The surface that this antibody Fv covered on its target, an ArsR family transcriptional regulator, had a helical face rich in tyrosines and basic residues, adjoining strands with aromatic and charged side chains, and a glycine-rich loop. All structures and effects on binding described here were predicted by computation, not measured in a laboratory.

Target sequence: MCNDVSCKPPEDVPPNWLRLRNFVRALRFPTRWLIIRYIGNGSRSTREIYEYLIKKGEQLTKSGLYYHLSELKNAGIIEVAGYIEEGGGAPEKVWRLKTKKIVINLLETEEAGD

Starting design: VH: QVQLQQSGPRLVRPSQTLSLTCAISGDSVSSDNAAWSWIRQSPSRGLEWLGRTYFPSSQFNKYAVSVESRITVNPDTSRNQFTLQLNSVTPEDTALYYCARDYMDDFGNSYIDYWGQGTLVTVSS VL: QSALTQPASVSGSPGQSITISCTGTSSDIGRYDQIHWYQQHPDKAPKVLLYEVSKLASGVSSRFSGSKSGNTASLTISGLQAEDQADYHCQSYDSSNRTVFGGGTKLTVL

Computed backbone of the complex, before any changes:
């Protein structure tokens, strides 16, 4: 649901408008930039990300990290790259960047339905 | 809320392939907060986990050692279901077969939170 | 072939507390809190009771509790009731991330 002045719900939503909104929401928190930079060009498990953020002085719970990761994933910034299958226990998710660059075209070239 | 509905044959001849299907409602087979397992139960061996699949790629599948040479578990996103294929069955594969959802969080904590109704499969001439 | 050992049966009278053990190794139960318990009534699918040693699944009575010491996890049922008569299975993971179950425990309510 749109939640303020910049949204025009009654008209055809331009392609990628919700994606743009998700990008803005995802990238406005400094913690998420730490996550992005820590993953970098490689991959990191959820537990490695958590431990890194705690070491950097972040005051977050595991639930808080779930929320940060969810927002980054929903924006298309990170994705599951695999699962840790060594060392025993249940497999653990490993994250990578899905994109390293965001480009937003202010003039849409795709046709929108009505 | 999540429901797993099983289907497939109840009688299979030795050396044939056992194929079972688990249809999912209330969740998506493509969820990254779940994995999808097959488990069987017999009086002599109790509960025996066979394998599980992770969306988006079968390369992450895990199988029990006892069946790893004969088993395939596949998701089907178009029908929101997943299947078991067990090749070259013998009477020792006679069991009650369950599909199940393995809930999983981002930290690798996982447990089975939903089970299908069970399908008794007899392998006999 | 079960990596987890449970007693084959336990019994108790209504109102009593009983405990079902699940013993693994230092590389599973002893190392990780990935121990789960399932209840299975006759002719029914199992259902989750406890996960991660001691966390109650949704809708499960607080009469069920769990703990772990060393390589042994325990399921305790307090205030035993007739409907608790069922099979109980513990579950964890092996060193290669495969799911393993205990042999199961049949609980008889006397």
């Amino acid at each position: 649901m749109c939640n303020d002045v910049s949204c025009k719900p009654p008209e055809d939503v331009p392609p990628n408008w919700l994606r743009l909104r998700n990008f803005v929401r995802a990238l406005r928190f400094p913690t998420r930039w730490l996550i992005i930079r820590y993953i970098g060009n490689g991959s990191r498990s959820t537990r490695e990300i958590y431990e890194y953020l705690i070491k950097k002085g972040e005051q977050l719970t595991k639930s808080g990290l779930y929320y940060h990761l969810s927002e980054l994933k929903n924006a298309g910034i990170i994705e599951v790259a695999g699962y840790i299958e060594e060392g025993g226990g249940a497999p653990e998710k490993v994250w990578r960047l899905k994109t390293k660059k965001i480009v937003i075209n202010l003039l849409e070239t795709e046709e929108a339905g009505d | 809320q999540v429901q797993l509905q099983q289907s497939g044959p109840r009688l299979v001849r030795p050396s044939q392939t056992l194929s079972l299907t688990c249809a999912i409602s209330g969740d998506s087979v493509s969820s990254d907060n779940a994995a999808w397992s097959w488990i069987r139960q017999s009086p002599s061996r109790g509960l025996e986990w066979l394998g599980r699949t992770y969306f988006p790629s079968s390369q992450f599948n895990k199988y029990a050692v006892s069946v790893e040479s004969r088993i395939t578990v596949n998701p089907d996103t178009s029908r929101n279901q997943f299947t078991l294929q067990l090749n070259s069955v013998t009477p020792e594969d006679t069991a009650l077969y369950y599909c199940a959802r393995d809930y999983m969080d981002d930290f690798g904590n996982s447990y089975i939170d939903y089970w299908g109704q069970g399908t008794l499969v007899t392998v006999s001439s | 072939q079960s990596a987890l050992t449970q007693p084959a049966s336990v019994s108790g009278s209504p109102g009593q507390s009983i405990t079902i053990s699940c013993t693994g190794t230092s590389s599973d139960i002893g190392r990780y809190d990935q121990i789960h318990w399932y209840q299975q009534h006759p002719d029914k699918a199992p259902k989750v009771l406890l996960y991660e040693v001691s966390k109650l699944a949704s809708g499960v009575s607080s009469r069920f509790s769990g703990s772990k010491s060393g390589n042994t996890a325990s399921l305790t049922i307090s205030g035993l009731q007739a409907e608790d008569q069922a099979d109980y299975h513990c579950q964890s993971y092996d060193s290669s991330n495969r799911t393993v179950f205990g042999g199961g425990t049949k609980l008889t309510v006397l």

Binder residues are marked HC (heavy chain) or LC (light chain) and numbered sequentially along each chain, and unmarked residues belong to the target. Each mutant was made from, and compared with, the baseline, meaning the best design up to that point.

## Mutant 1: LC Asp94

Threonine was put in place of LC Asp94, a CDR-L3 residue that only grazed Gly88 and Gly89 in the target's loop. The mutant scored about level with the starting design, which remained the baseline. Threonine stayed just as peripheral, which probably explains why the charge mattered little, although LC Gln34 lost its hydrogen bond to the Ala90 backbone.

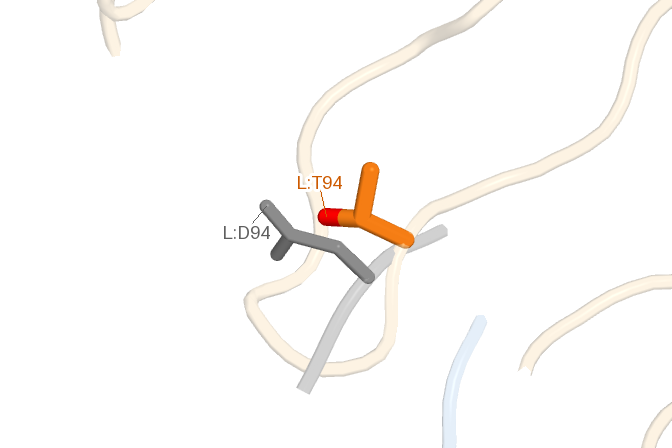
Threonine (orange) in place of LC Asp94 (gray), with no target residue (blue in other close-ups) near enough to be drawn. Throughout, dashed lines are the polar contacts of just the one model drawn; the description keeps to bonds found in a majority of the models.

## Mutant 2: HC Ser110

In CDR-H3, proline went in place of HC Ser110, which lay in faint contact with Ala90. The change was predicted to impair binding and was dropped. The mutant could not be placed reliably on the target, so contacts offered no explanation. Proline may have restricted the shape of the binder's loop.

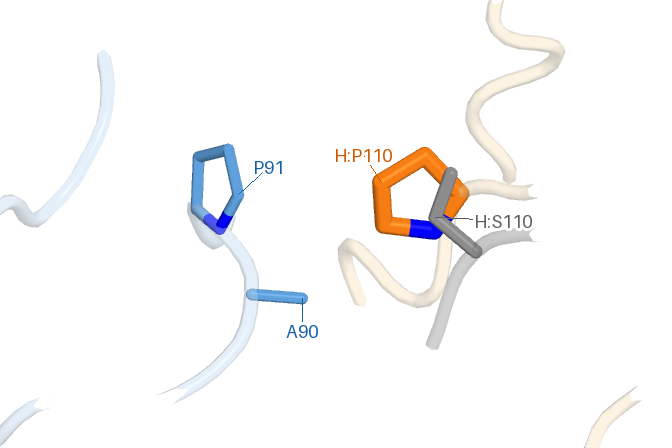
Proline in place of HC Ser110, with the target's Ala90 and Pro91.

## Mutant 3: HC Phe107

This mutant carried methionine in place of HC Phe107 in CDR-H3. The phenylalanine had rested against Thr46, Arg47, Tyr50, Lys62, Leu65 and Tyr66 on the helical face, its backbone hydrogen-bonded to Arg47. The change was expected to enhance affinity greatly, and the mutant became the baseline.

Methionine kept these contacts except that with Leu65. Elsewhere, HC Phe60 shifted from Gly82 to Glu85 and Pro91, HC Met104 moved from Tyr83 to Ala90, and HC Asp32 stopped packing against Lys73. A flexible nonpolar chain probably fitted among the helices more easily than a rigid ring, letting the rest of the binder settle.

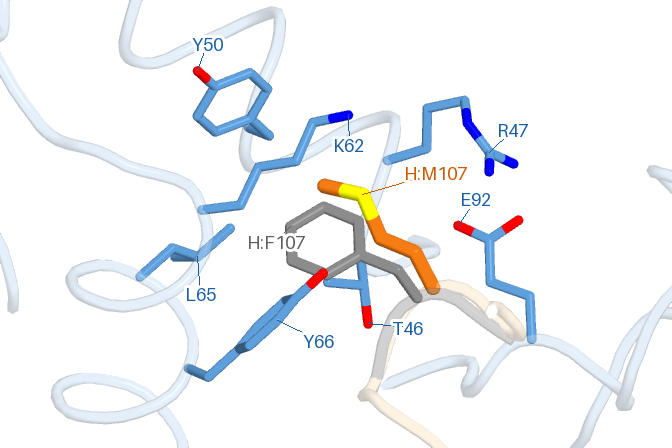
Methionine in place of HC Phe107, among the target's Thr46, Arg47, Tyr50, Lys62, Leu65 and Tyr66.

## Mutant 4: LC Tyr93

Threonine was introduced in place of LC Tyr93, which lay against Gly88 and Gly89 from CDR-L3. The mutant scored above the baseline and replaced it. Threonine touched the same glycines, while new hydrogen bonds joined the backbones of LC Asp94 and Gly88 and linked LC Asn97 to Glu85 and the Gly88 backbone. The smaller side chain may have let CDR-L3 approach the exposed backbone of the target's loop.

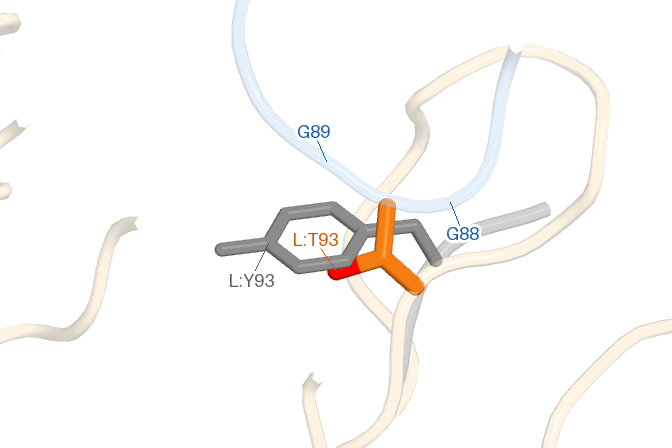
Threonine in place of LC Tyr93, beside the target's Gly88 and Gly89.

## Mutant 5: HC Met107

Valine was tried in place of HC Met107, which touched Thr46, Arg47, Tyr50, Lys62 and Tyr66. The result was a far poorer predicted binder, so methionine stayed. Valine preserved the backbone hydrogen bond to Arg47 but lost Tyr50 and Lys62, suggesting that its short, branched side chain could not span the site.

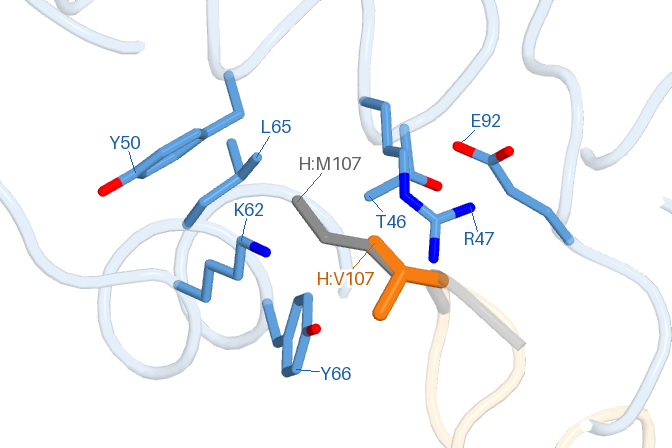
Valine in place of HC Met107, with the target's Thr46, Arg47, Tyr50, Lys62 and Tyr66.

## Mutant 6: HC Met107

Phenylalanine in place of HC Met107 returned the starting residue to the same helical site, now with LC Thr93 present. The mutant scored far below the baseline and was set aside. The ring reached Leu65 but lost Arg47 and Tyr66, and neighbouring HC Asp105 also lost its packing and hydrogen bond with Tyr66. Its bulk seemed to disturb the seating of CDR-H3.

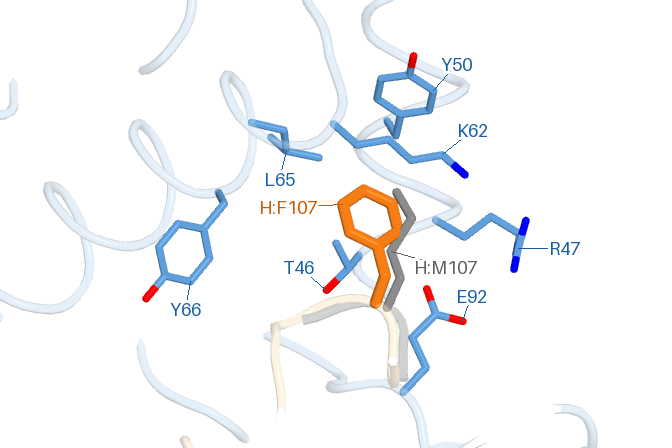
Phenylalanine in place of HC Met107, with the target's Thr46, Arg47, Tyr50, Lys62, Leu65 and Tyr66.

## Mutant 7: HC Tyr54

In CDR-H2, phenylalanine went in place of HC Tyr54, which leaned on Pro91. This change was predicted to improve binding and was carried forward. The ring now met Tyr83 as well. HC Asp32 gained packing and a hydrogen bond with Tyr83, and a hydrogen bond to Lys93 passed from its backbone to HC Asn33, while HC Asp106 lost contact with Trp95 and LC Gln34 with Gly88. Removing the hydroxyl probably suited the largely nonpolar patch formed by Tyr83 and Pro91.

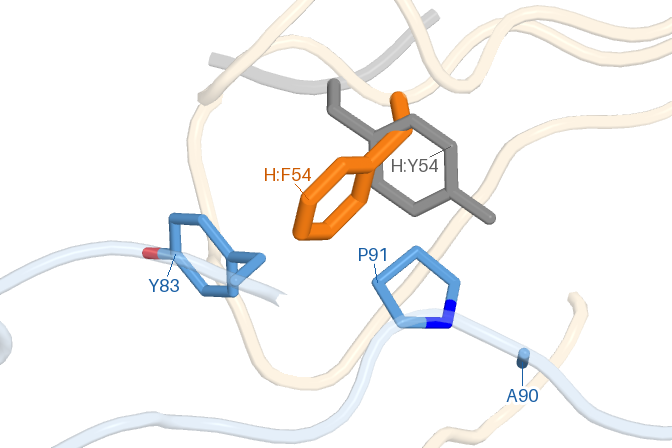
Phenylalanine in place of HC Tyr54, near the target's Tyr83, Ala90 and Pro91.

## Mutant 8: LC Asn97

Serine was put in place of LC Asn97, a CDR-L3 residue that touched Glu85 and hydrogen-bonded to the backbone of Glu86 and Gly89. Predicted affinity hardly moved, and the baseline stood. Serine kept Glu85 and bonded to the backbone of Gly88 and Gly89, so either small polar residue appeared able to serve.

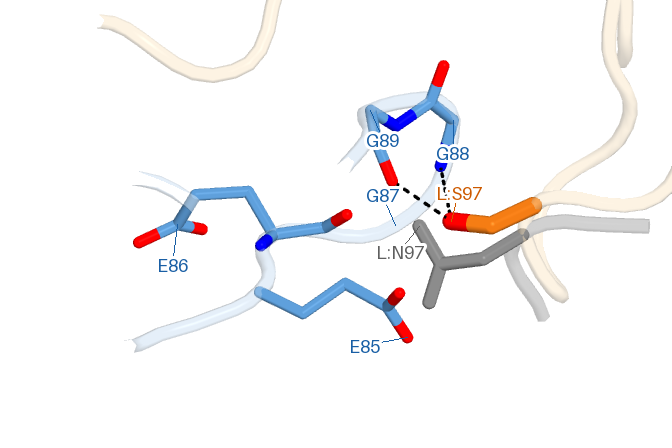
Serine in place of LC Asn97, along the target's loop from Glu85 to Gly89.

## Mutant 9: HC Ser57

This mutant had methionine in place of HC Ser57, a CDR-H2 residue that merely brushed Tyr83. It scored about the same as the baseline and was not adopted. Methionine did settle against Tyr83, but added contact at the rim of the interface was apparently worth little.

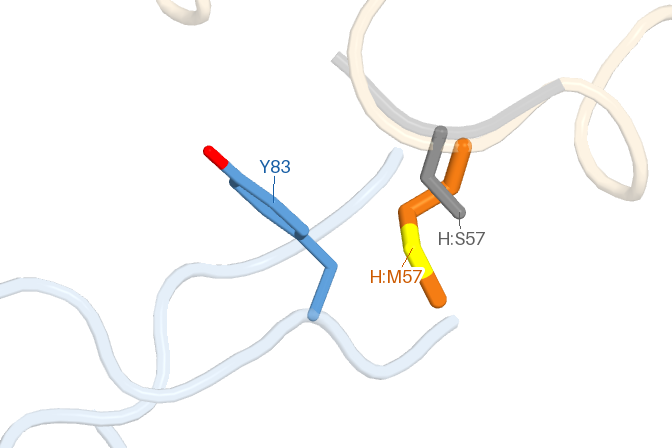
Methionine in place of HC Ser57, beside the target's Tyr83.

## Mutant 10: HC Asp106

Tryptophan was introduced in place of HC Asp106 in CDR-H3. The aspartate had touched Thr46, Tyr66 and Lys93, with hydrogen bonds from its backbone to Thr46 and Lys93 and a salt bridge to Lys93. The change was expected to reduce affinity and was not kept.

Tryptophan retained the backbone bonds and reached Leu69 and Trp95, but gave up the salt bridge. HC Asp32 also lost its hold on Tyr83, HC Asn33 lost its bond to Lys93, and LC Lys55 came near the like charge of the target's Lys62. These wider disturbances, plausibly caused by the large ring, may have outweighed the added packing.

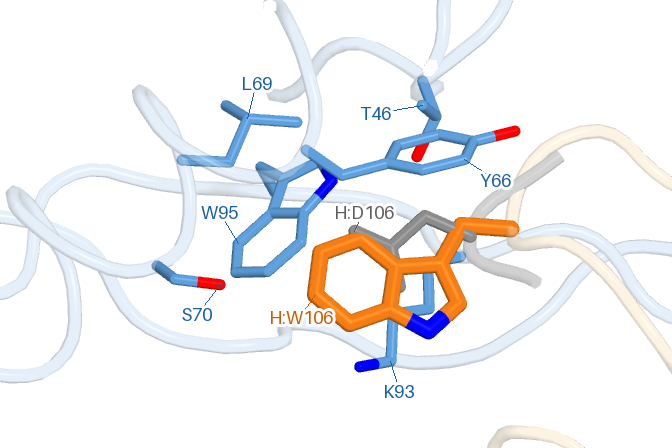
Tryptophan in place of HC Asp106, with the target's Thr46, Tyr66, Leu69, Lys93 and Trp95.

## Mutant 11: HC Asp105

Proline went in place of HC Asp105, which lay against Tyr66 and hydrogen-bonded to it. The change was predicted to impair binding severely, and aspartate was retained. Proline still touched Tyr66 but made no hydrogen bond. Next door, HC Asp106 traded its backbone bonds to Thr46 and Lys93 for side-chain ones, lost its salt bridge and approached the negative Glu92. Proline had probably distorted this stretch of CDR-H3.

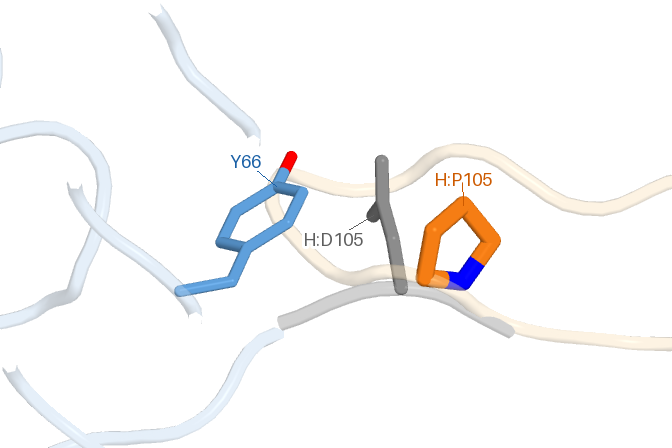
Proline in place of HC Asp105, beside the target's Tyr66.

## Mutant 12: HC Met107

Glutamate was tried in place of HC Met107, still lodged among Thr46, Arg47, Tyr50, Lys62 and Tyr66. The mutant scored far below the baseline and was discarded. Glutamate formed a salt bridge with Lys62 and a hydrogen bond with Tyr66, but lost Arg47 and Tyr50, while HC Asp32 parted from Tyr83. The polar bonds probably could not repay the lost packing and the cost of partly burying a charge.

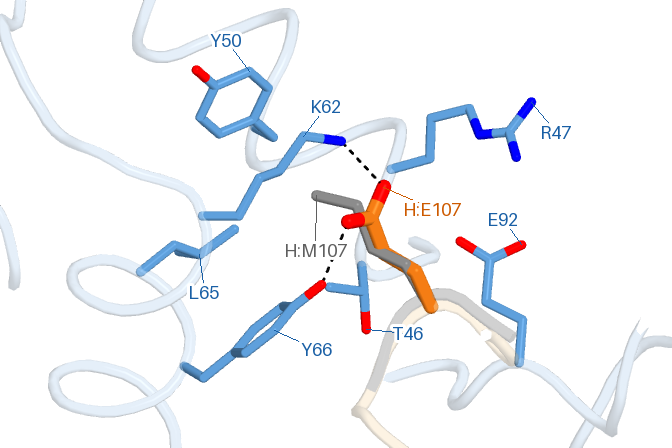
Glutamate in place of HC Met107, with the target's Thr46, Arg47, Tyr50, Lys62 and Tyr66.

## Mutant 13: HC Ser57

Alanine was put in place of HC Ser57, at the fringe of Tyr83. The mutant was neither a better nor a poorer predicted binder, so serine stayed. Like methionine, alanine made contact with Tyr83, again suggesting a tolerant position that contributed little.

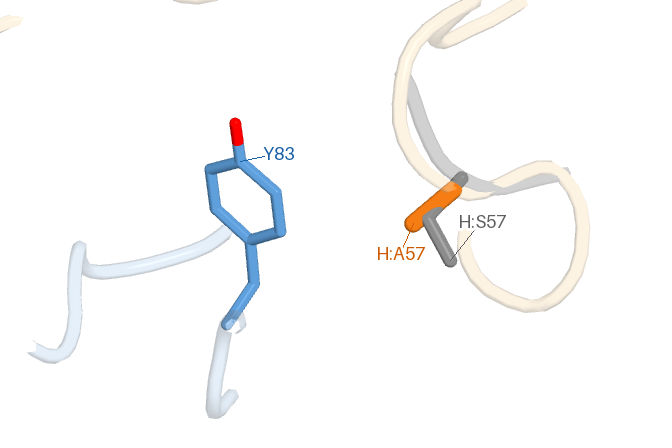
Alanine in place of HC Ser57, beside the target's Tyr83.

## Mutant 14: HC Met107

Glutamine went in place of HC Met107, whose contacts on the helical face included Arg47 and Tyr50. This change was expected to reduce affinity sharply and was dropped. Glutamine touched Thr46, Lys62 and Tyr66 but missed Arg47 and Tyr50, and new hydrogen bonds from LC Asn97 did not compensate. Because glutamine is uncharged and about as long as methionine, the site appeared to need nonpolar character as well as reach.

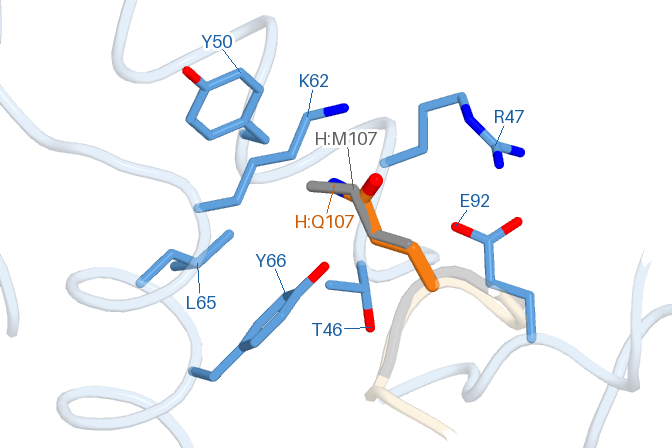
Glutamine in place of HC Met107, with the target's Thr46, Arg47, Tyr50, Lys62 and Tyr66.

## Mutant 15: HC Asp106

This mutant carried tyrosine in place of HC Asp106, the salt-bridge partner of Lys93 that also touched Thr46 and Tyr66. It scored about level with the baseline, which was kept. Like tryptophan, tyrosine preserved the backbone bonds, reached Leu69 and Trp95 and lost the salt bridge, but it spared the contacts of HC Asp32 and HC Asn33. The salt bridge therefore seemed replaceable, provided that the surrounding interface held.

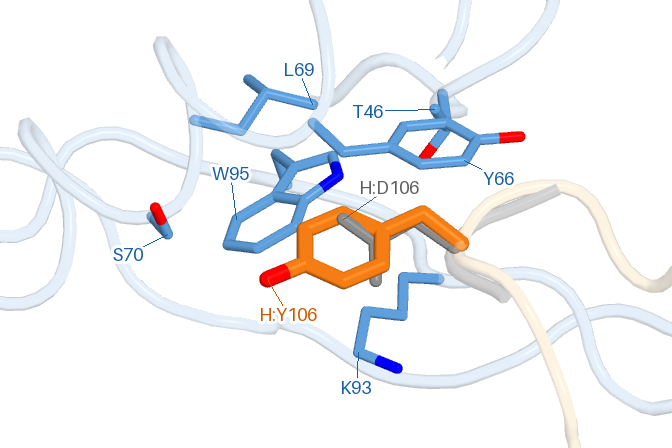
Tyrosine in place of HC Asp106, with the target's Thr46, Tyr66, Leu69, Lys93 and Trp95.

## The final design

The best design overall was mutant 7, which combined HC Met107, LC Thr93 and HC Phe54. It was a far better predicted binder than the starting design, and its interface was modelled with confidence.

Final sequence: VH: QVQLQQSGPRLVRPSQTLSLTCAISGDSVSSDNAAWSWIRQSPSRGLEWLGRTFFPSSQFNKYAVSVESRITVNPDTSRNQFTLQLNSVTPEDTALYYCARDYMDDMGNSYIDYWGQGTLVTVSS VL: QSALTQPASVSGSPGQSITISCTGTSSDIGRYDQIHWYQQHPDKAPKVLLYEVSKLASGVSSRFSGSKSGNTASLTISGLQAEDQADYHCQSTDSSNRTVFGGGTKLTVL

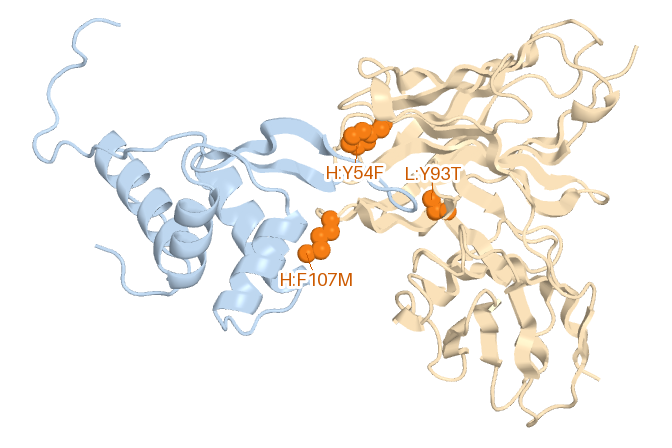
The whole final complex, with the target in pale blue, the binder in pale orange and the side chains that differ from the start as orange spheres.

On the helical face, the predictions favored a long, flexible, nonpolar side chain at HC 107, where methionine far outranked aromatic, short branched, charged and polar alternatives. Beside it, HC Asp105 bonded to Tyr66, and the backbone of HC 106 held Thr46 and Lys93 with either aspartate or tyrosine as its side chain. Against Tyr83 and Pro91, the preference at HC 54 was for a ring without a hydroxyl, supported by HC Asp32 and HC Phe60, while HC Lys62 paired with Glu85.

Along the glycine-rich loop, the predictions favored threonine over tyrosine at LC 93 and accepted either asparagine or serine at LC 97 to bond with the target's backbone. They were indifferent to the changes tried at HC 57 and LC 94. They argued against proline at HC 105 or HC 110, tryptophan at HC 106, and trading the nonpolar packing of HC Met107 for polar bonds.